Designing a minibinder against a gamma-crystallin B-like protein

The target is a gamma-crystallin B-like protein from Clupeocephala, or possibly one domain of it.

Target sequence: MEQVATNTSSPSGAQIIFYQEQNFKGDYYECSSDCPELNSHLSHCSSVRVKSGAWVLFERPNYLGDQYVITRGEYPNYHHWKGNNDSIRSCHMIPNFSGTFRIRIFDEPDFRGQMLECMQDVNQLLDVWPTGAIHSAQVQDGAWIFYELPDYQGRQYLLERGQYRRFGEWAAMEPTVGSLRRVHDI

Starting binder sequence: MKISRAELREIFEKMTAEQLMNFGSSYGGFMLRLQAIEEAGGELTKEVLIEALLDYFVGENREEVDEDDLSPRDARIAKLLLAHPEAFRKQ

Here is the predicted structure of the unmutated complex.
Amino acid sequence: MEQVATNTSSPSGAQIIFYQEQNFKGDYYECSSDCPELNSHLSHCSSVRVKSGAWVLFERPNYLGDQYVITRGEYPNYHHWKGNNDSIRSCHMIPNFSGTFRIRIFDEPDFRGQMLECMQDVNQLLDVWPTGAIHSAQVQDGAWIFYELPDYQGRQYLLERGQYRRFGEWAAMEPTVGSLRRVHDI
Amino acid sequence: MKISRAELREIFEKMTAEQLMNFGSSYGGFMLRLQAIEEAGGELTKEVLIEALLDYFVGENREEVDEDDLSPRDARIAKLLLAHPEAFRKQ
């Protein structure tokens, strides 16, 4: 599917708009599903509007590079999605979820070692997980974000329902996690 | 769905060593495998890069992997590799 979607209203549920210029100016591309290569639609992206749903933006094509999870709202420049630049080249739509969020984290690969089950946001992981490192995780319900630093700061990594046998499976180069929280659609 | 080691190998063989390294550098597991090979005195040839990627996605000595045994991220990327391998050669 190479055409820009022309209908921004409701039947698909989720919607995001990428703008070429900051502050929602210039050409735009409207998207309601995954996009592995944004450059085929826009030469660059400097602002984003999320009309519905939760999305992860990727620095590189093909869902690679740094990740930035965003929900409904306006993002007039890259600082608003906590990026270091305005290089956004792909996006993935996070499936909607309602219910009890649940994740199990482990201090060894392959779901071994000590385990902690979380059902709510943890802004200071060291308070309850003294190693500060997660080596594997099982996402039972909902989607979650791991942050490198406390208080949802630093690099972000999306984890969706499924199995992550080692930290590289959520694209991390280090096992350090300072905080984690649930992906909410507002 | 089953993801075939042989099909992924055909895709990776059409990539250059630089393209394989660029793709694999996004995976901590791949990079750790390469580090171990170098520490043991091995050279990072294209064949070594391909085997490391296949071992990451499919598993050592395995001919296929069930999609449900991959992380959601790895499954999404593997399916894109199979459907649009040319997208990974543009970089």
């Amino acid at each position: 599917m190479e055409q820009v979607a022309t209908n921004t209203s409701s039947p698909s549920g989720a919607q995001i708009i990428f703008y070429q210029e900051q502050n929602f100016k210039g050409d735009y591309y409207e998207c309601s599903s995954d996009c592995p290569e944004l450059n085929s639609h826009l030469s660059h992206c400097s602002s984003v509007r999320v009309k519905s749903g939760a999305w992860v933006l990727f620095e590189r094509p093909n869902y690679l590079g740094d990740q930035y999870v965003i929900t409904r709202g306006e993002y007039p420049n890259y600082h608003h999605w906590k990026g270091n630049n305005d290089s956004i080249r792909s996006c993935h739509m996070i499936p909607n979820f309602s219910g009890t969020f649940r994740i199990r984290i482990f201090d060894e690969p392959d779901f071994r070692g000590q385990m902690l089950e979380c059902m709510q946001d943890v802004n200071q992981l060291l308070d309850v997980w003294p190693t500060g490192a997660i080596h594997s995780a099982q996402v039972q319900d909902g989607a979650w974000i791991f942050y490198e630093l406390p208080d949802y700061q630093g690099r972000q990594y999306l984890l969706e329902r499924g199995q992550y046998r080692r930290f590289g499976e959520w694209a991390a180069m280090e096992p350090t996690v300072g905080s984690l929280r649930r992906v909410h659609d507002i | 769905m089953k993801i075939s080691r042989a099909e992924l190998r055909e895709i990776f063989e059409k990539m250059t060593a630089e393209q394989l390294m660029n793709f694999g550098s996004s995976y901590g597991g791949f990079m750790l495998r390469l580090q171990a090979i170098e520490e043991a005195g091995g050279e990072l040839t294209k064949e070594v890069l391909i085997e490391a990627l296949l071992d990451y996605f499919v598993g050592e000595n395995r001919e296929e992997v069930d999609e449900d045994d991959l992380s959601p991220r790895d499954a999404r990327i593997a399916k894109l590799l199979l459907a649009h391998p040319e997208a990974f050669r543009k970089q």

Nothing here was measured: every structure and every effect on binding is a computed prediction.

Design 1. L70A and L80F are made in the starting binder, the first running best. Leu70, in a loop, grazes the target's Gln163, while Leu80, in helix 5, rests against the target's Pro36, Asn62 and Tyr63. Applied to this binder, the pair is predicted to be strongly detrimental to binding. No reliable bound structure emerges. A rigid phenyl ring may fit poorly where leucine sat, though L70A could contribute.

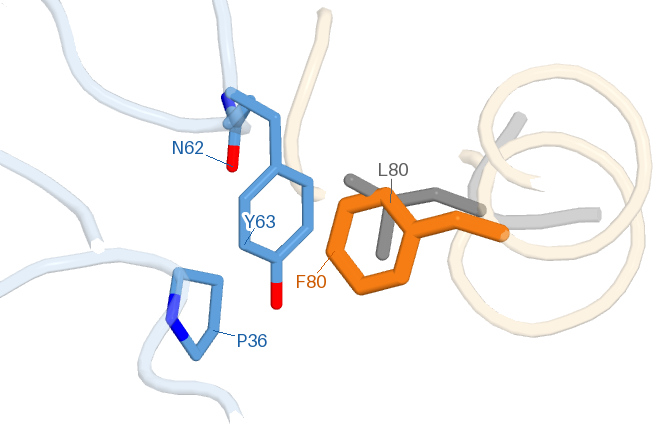
L80F beside target Pro36, Asn62 and Tyr63, with the old side chain gray, the new one orange and the target's residues blue. The close-ups each come from a single predicted structure, whose polar contacts are dashed; only those that persist from model to model count as bonds in the text.

Design 2. D74N and R76A both alter helix 5. Asp74 lies near the like-charged Glu169 of the target. Arg76 packs against target Tyr63 and His92, hydrogen bonds to His92 and forms a salt bridge with Glu160. The predicted effect on affinity is severely detrimental, and the binder cannot be placed with confidence. Asparagine should ease the repulsion, so the likelier cause is that alanine supplies neither the reach nor the charge of arginine.

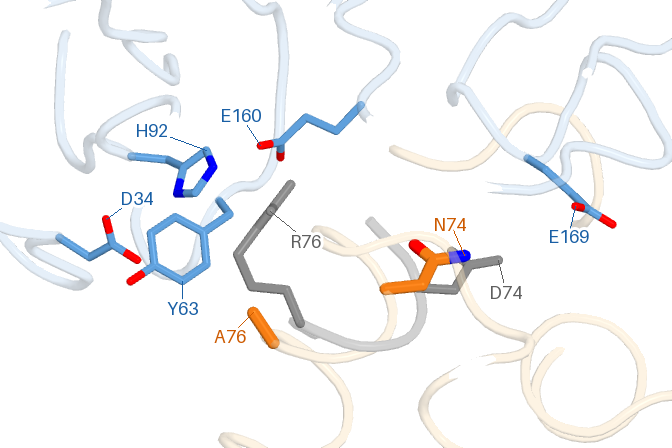
R76A and D74N with target Tyr63, His92, Glu160 and Glu169.

Design 3. R76Y and L80M replace the arginine that pairs with target Glu160 and the leucine that meets target Pro36, Asn62 and Tyr63. The computed binding call is a large loss, with no dependable complex. Tyrosine cannot form the salt bridge, and methionine is hydrophobic but lacks leucine's branched shape. Either could be responsible.

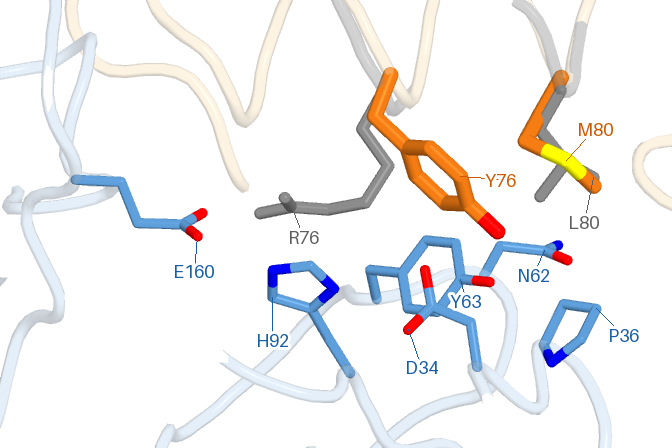
R76Y and L80M laid onto the earlier design's pose, with target Pro36, Tyr63, His92 and Glu160.

Design 4. S26P changes a loop serine that hydrogen bonds to target Arg60, and L32V shortens a helix 3 residue with no lasting hold on the target. The model suggests that these changes leave affinity lower than before. Pro26 only brushes target Arg60, Ala171 and Met173, and Val32 makes no steady contact. Proline has no polar side chain to offer the arginine, which plausibly accounts for the decline.

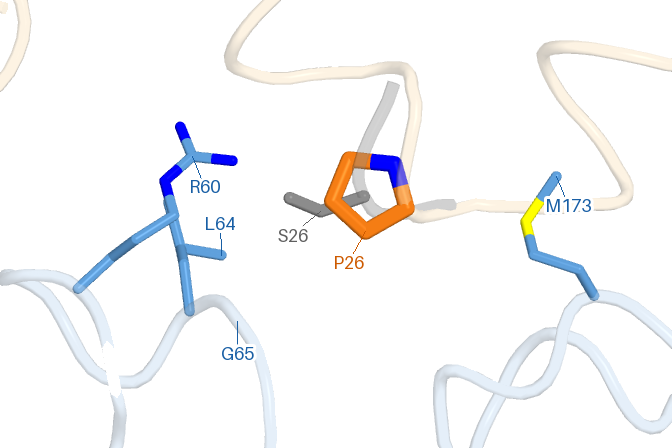
S26P with target Arg60, Leu64, Gly65 and Met173.

Design 5. Y27W enlarges a loop residue that skims target Met173. P72E replaces a helix 5 proline lying against target Glu160, Gly162 and Tyr164. Together they are predicted to be highly detrimental to binding, and no convincing binding mode is found. Glutamate would trade a compact ring for a negative charge beside Glu160, although the bulky tryptophan may also interfere.

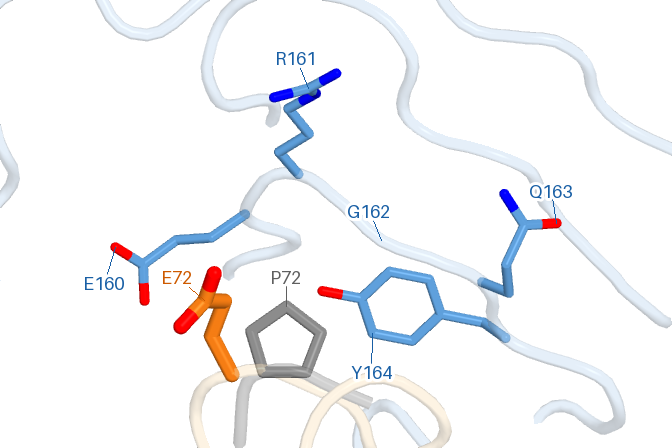
P72E with target Glu160, Gly162 and Tyr164.

Design 6. R73I and I77N fall in helix 5, where Arg73 leans on target Ala171 and Ile77 lightly touches target Asn62, Tyr63 and Leu64. The expected effect on affinity is strongly detrimental. The complex is too uncertain for contacts to be assigned. Isoleucine may lack the reach of arginine, while asparagine puts a polar amide beside largely nonpolar side chains.

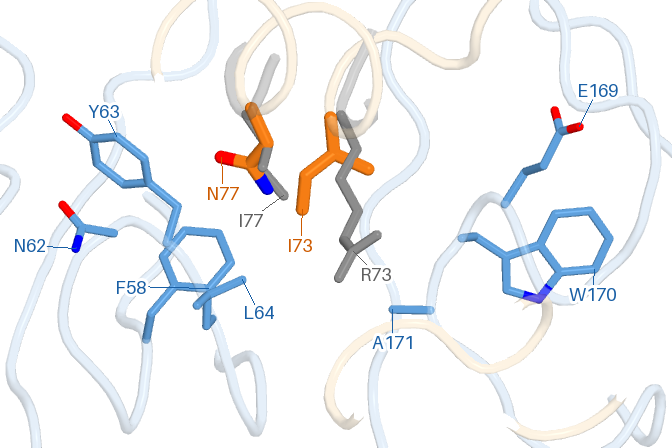
R73I and I77N with target Asn62, Tyr63, Leu64 and Ala171.

Design 7. S26M replaces the serine bonded to target Arg60, and Y56T replaces a helix 4 tyrosine at the fringe of target Gly168 and Glu169. The predicted call for binding is a heavy loss, without a trustworthy bound structure. Methionine is a poor partner for arginine, and removing the large tyrosine might disturb the binder's own packing. The starting binder remains the running best.

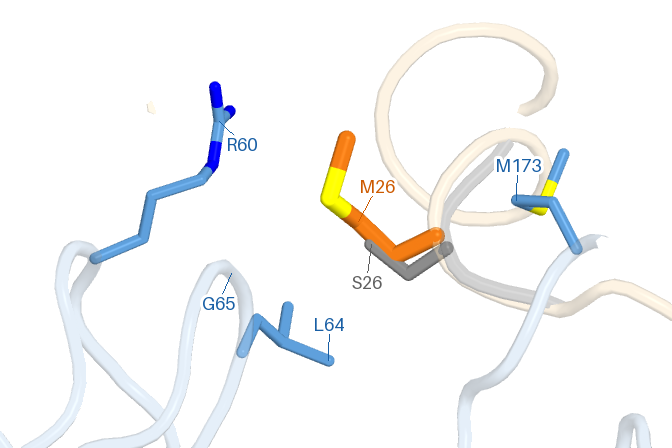
S26M with target Arg60, Leu64, Gly65 and Met173.

Design 8. M1R changes the binder's first residue, which has no steady target contact. N22D changes a helix 2 asparagine that hydrogen bonds to target Arg60 through both backbone and side chain. The model suggests that the pair leaves affinity higher than before. Asp22 forms a salt bridge with Arg60, while Arg1 stays unengaged. Adding a complementary charge with little change in shape is the probable benefit. Both changes enter the running best.

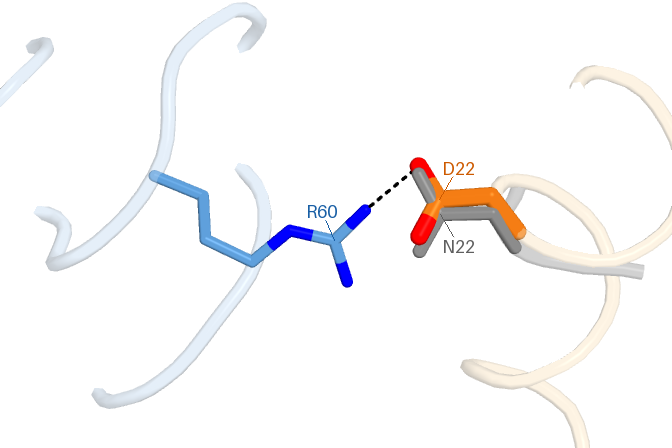
N22D with target Arg60.

Design 9. R1M restores methionine at the unengaged first position, and L80A trims the leucine seated on target Pro36, Asn62 and Tyr63. Applied to the running best, these changes are predicted to be very detrimental to binding. Neither new residue holds a steady target contact. Alanine appears too short to reach the surface that leucine covers, a more likely cause than the reversion.

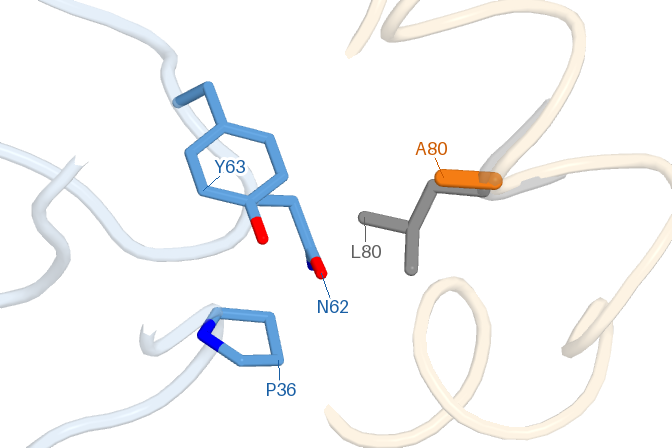
L80A with target Pro36, Asn62 and Tyr63.

Design 10. L80F enlarges the same leucine, and F88A removes a helix 6 ring that packs against target Asn62. The modelled effect on affinity is sharply detrimental, and no reliable complex forms. Both designs carrying Phe80 fare this way, which suggests that hydrophobicity alone is insufficient there, although each has a second change.

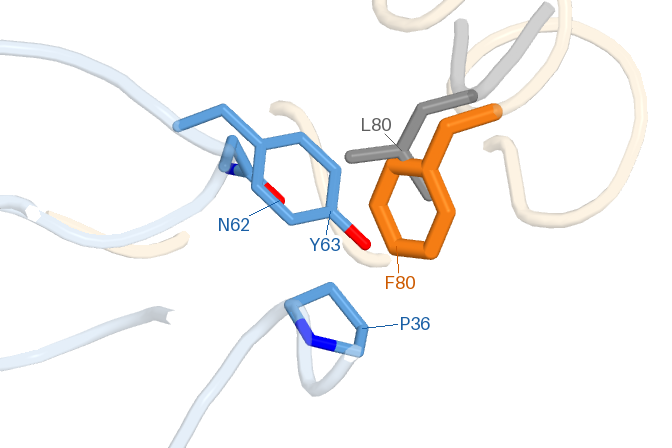
L80F with target Pro36, Asn62 and Tyr63.

Design 11. S26D changes the loop serine, which in the running best only grazes target Arg60, Leu64 and Met173. Q35A changes a helix 3 residue without steady target contact. The computed binding call is a gain. Asp26 forms a salt bridge with target Arg60, packs against Leu64 and hydrogen bonds to the backbone of Gly65, while Ala35 remains unengaged. A short carboxylate seems well suited to serving both the arginine and the nearby backbone. Both changes join the running best.

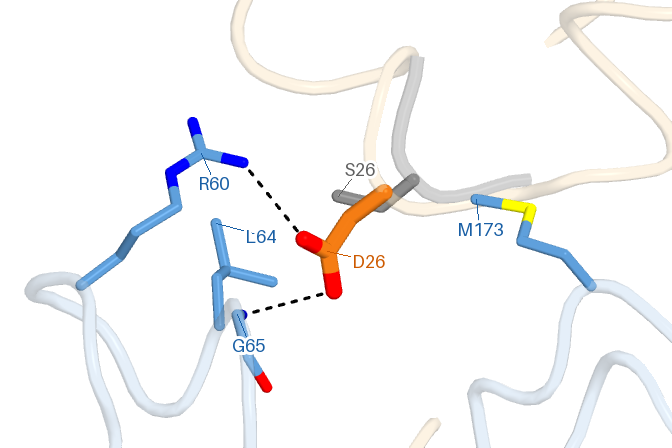
S26D with target Arg60, Leu64, Gly65 and Met173.

Design 12. R73T and R76M replace two helix 5 arginines. Arg73 now lies against target Trp170 and Ala171, and Arg76 retains its hold on target Tyr63, His92 and Glu160. The model suggests that affinity ends up lower than before. Thr73 merely brushes target Leu158, Tyr164, Glu169 and Trp170. Met76 still packs against Tyr63 and His92 but makes neither the hydrogen bond nor the salt bridge. A long, flexible chain thus seems to do part of arginine's job, which may explain why the loss is milder than in the alanine and tyrosine designs.

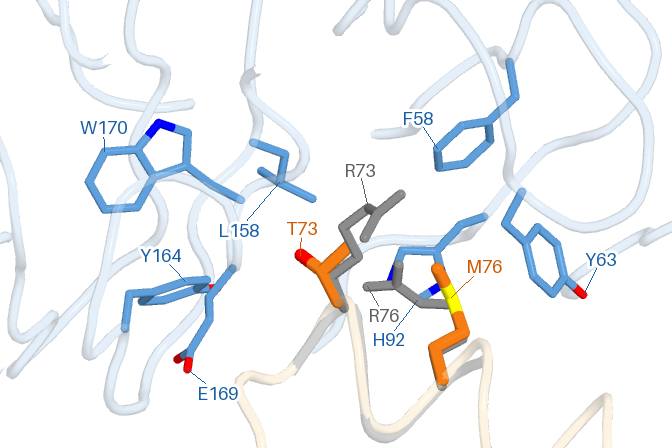
R76M and R73T with target Tyr63, His92, Tyr164 and Trp170.

Design 13. Y56L replaces the tyrosine bordering target Gly168 and Glu169, and F88Q replaces the ring resting on target Asn62. The pair is predicted to be strongly detrimental to binding. Neither new side chain keeps a steady contact, and the backbone hydrogen bond from binder Ala87 to Asn62 disappears. Phe88 may help hold helix 6 in place, though a structural role for Tyr56 is also possible.

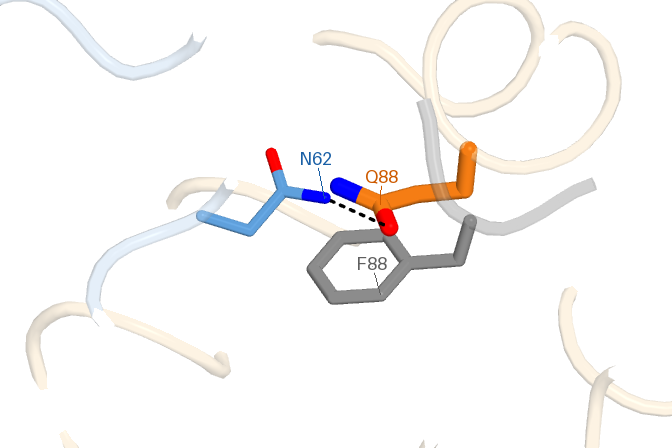
F88Q with target Asn62.

Design 14. D26S reverses the aspartate that engages target Arg60, Leu64 and Gly65, and L80A shortens the leucine on target Pro36, Asn62 and Tyr63. The predicted effect on affinity is severely detrimental. Ser26 just reaches Arg60 and Leu64, and Ala80 just reaches Asn62 and Tyr63. The salt bridge and the hydrophobic packing go together, so both losses probably matter.

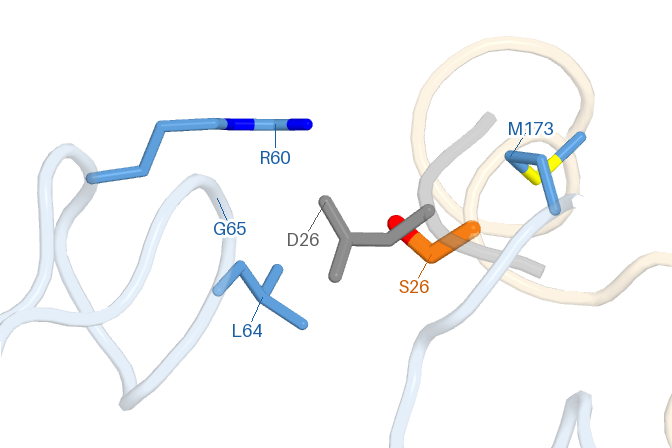
D26S with target Arg60, Leu64, Gly65 and Met173.

Design 15. Y27P replaces the loop tyrosine in glancing contact with target Leu64 and Met173, and M31S replaces a helix 3 methionine with no steady target contact. The computed binding call is a large gain. Pro27 packs against Met173, which Ser31 touches lightly. Binder Gly29 gains a backbone-to-backbone hydrogen bond with target Gly168, and binder Leu32 settles onto target Phe167 and Met173, although binder Arg76 loses its hydrogen bond to His92. A stiffer loop and smaller side chains may let helix 3 approach the target, but neither change can be credited alone. Both are carried into the running best.

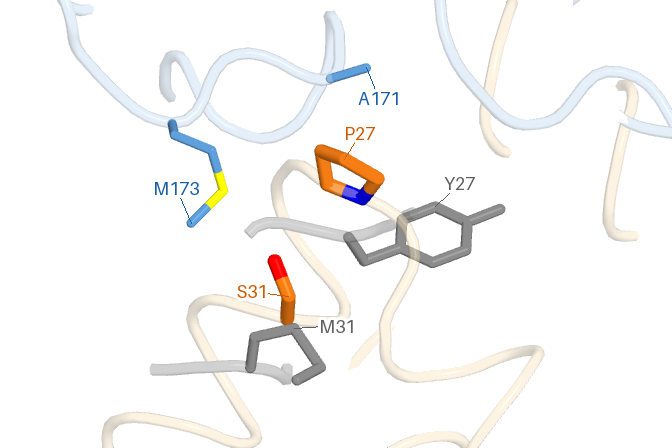
Y27P and M31S, with the old binder laid onto the new pose, beside target Ala171 and Met173.

Design 16. R73K changes the arginine on target Trp170 and Ala171, and R76Y changes the one that packs against target Tyr63 and His92 and pairs with Glu160. The model suggests that they leave affinity far lower than before, with no credible bound structure. Lysine preserves the charge at position 73, so suspicion falls mainly on the rigid, neutral tyrosine, as also used in design 3.

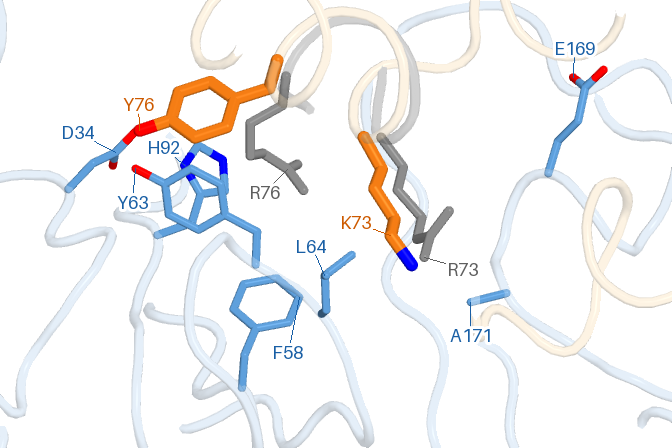
R76Y and R73K laid onto the earlier design's pose, with target Tyr63, His92, Glu169 and Ala171.

Design 17. D26P replaces the aspartate bound to target Arg60, Leu64 and Gly65. Q91M changes the binder's last residue, which initially hydrogen bonded to Arg60 but now has no steady contact. The pair is predicted to be detrimental to binding. Pro26 packs against target Met173, and Met91 stays unengaged. Binder Pro27 meets Gly65, and binder Arg76 regains its bond to target His92. These additions apparently cannot make up for the aspartate's interactions.

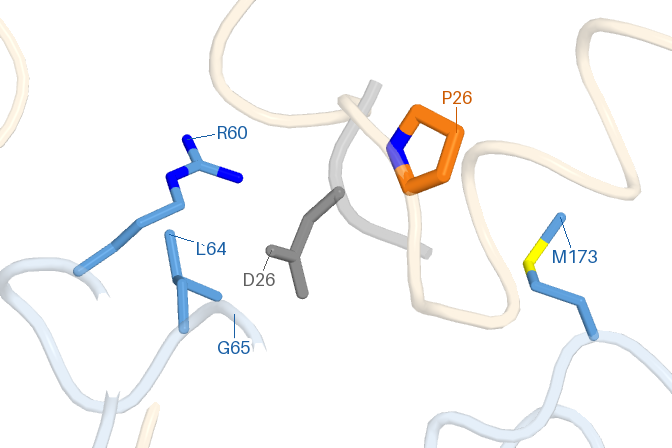
D26P with target Arg60, Leu64, Gly65 and Met173.

Design 18. D26Y replaces the same aspartate, and A87L enlarges a helix 6 alanine whose backbone bonds to target Asn62. The expected effect on affinity is detrimental. Leu87 keeps that bond and reaches target Pro36, and binder Lys90 gains a salt bridge with target Glu37. However, Tyr26 retains only the packing on target Leu64, binder Asp22 loses its backbone bond to Arg60, and binder Phe23 slips off Leu64. The weakened grip around Arg60 probably outweighs the new contacts.

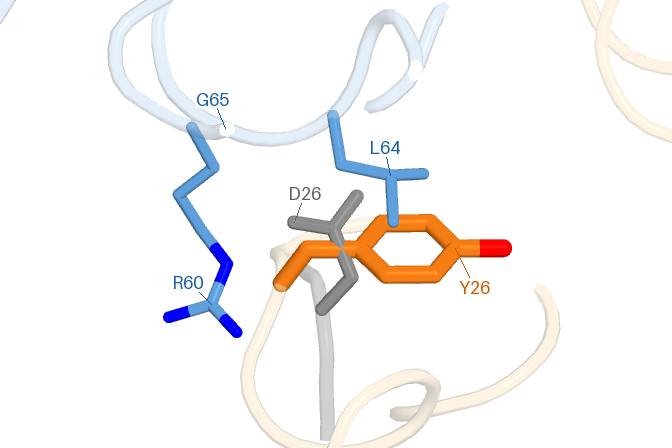
D26Y with target Arg60, Leu64 and Gly65.

The best design overall is design 15, which carries M1R, N22D, S26D, Y27P, M31S and Q35A. It is predicted to bind far better than the starting binder, and its interface is modelled with confidence.

Final binder sequence: RKISRAELREIFEKMTAEQLMDFGSDPGGFSLRLAAIEEAGGELTKEVLIEALLDYFVGENREEVDEDDLSPRDARIAKLLLAHPEAFRKQ

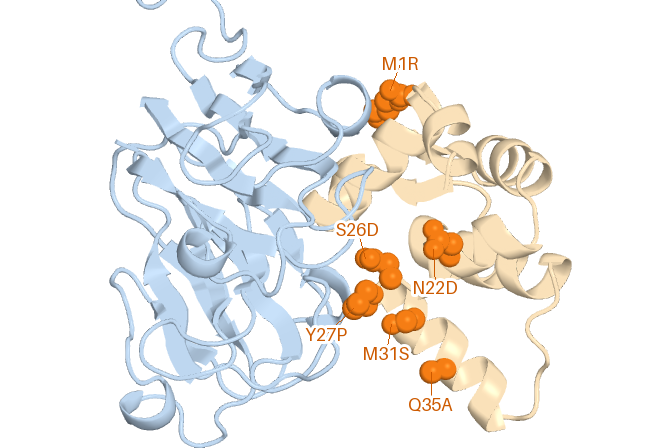
The final complex, with the target pale blue, the binder pale orange and the side chains that differ from the start shown as orange spheres.

The predictions favor short acidic side chains at binder positions 22 and 26, both paired with target Arg60. Designs with serine, proline, methionine or tyrosine at 26 fare worse than those they are matched against, or are bettered by aspartate. Nearby, the favored combination is proline at 27 and serine at 31, with the Gly29 backbone meeting target Gly168 and Leu32 covering target Phe167 and Met173. Binder Phe23 and Ile77 supply hydrophobic packing on target Leu64.

In helix 5, the predictions favor a compact proline at 72 against target Glu160 and Tyr164, arginine at 73 along target Trp170 and Ala171, arginine at 76 to pair with Glu160, and leucine at 80 against target Pro36, Asn62 and Tyr63. The binder's Phe88 ring and Ala87 backbone complete the hold on Asn62, and Tyr56 seems worth keeping despite its light contact. Because every design changes two residues, these preferences are inferences. They argue against removing the charges that face Arg60 and Glu160, placing an acid beside Glu160, shrinking or enlarging Leu80, and stripping the ring from position 88.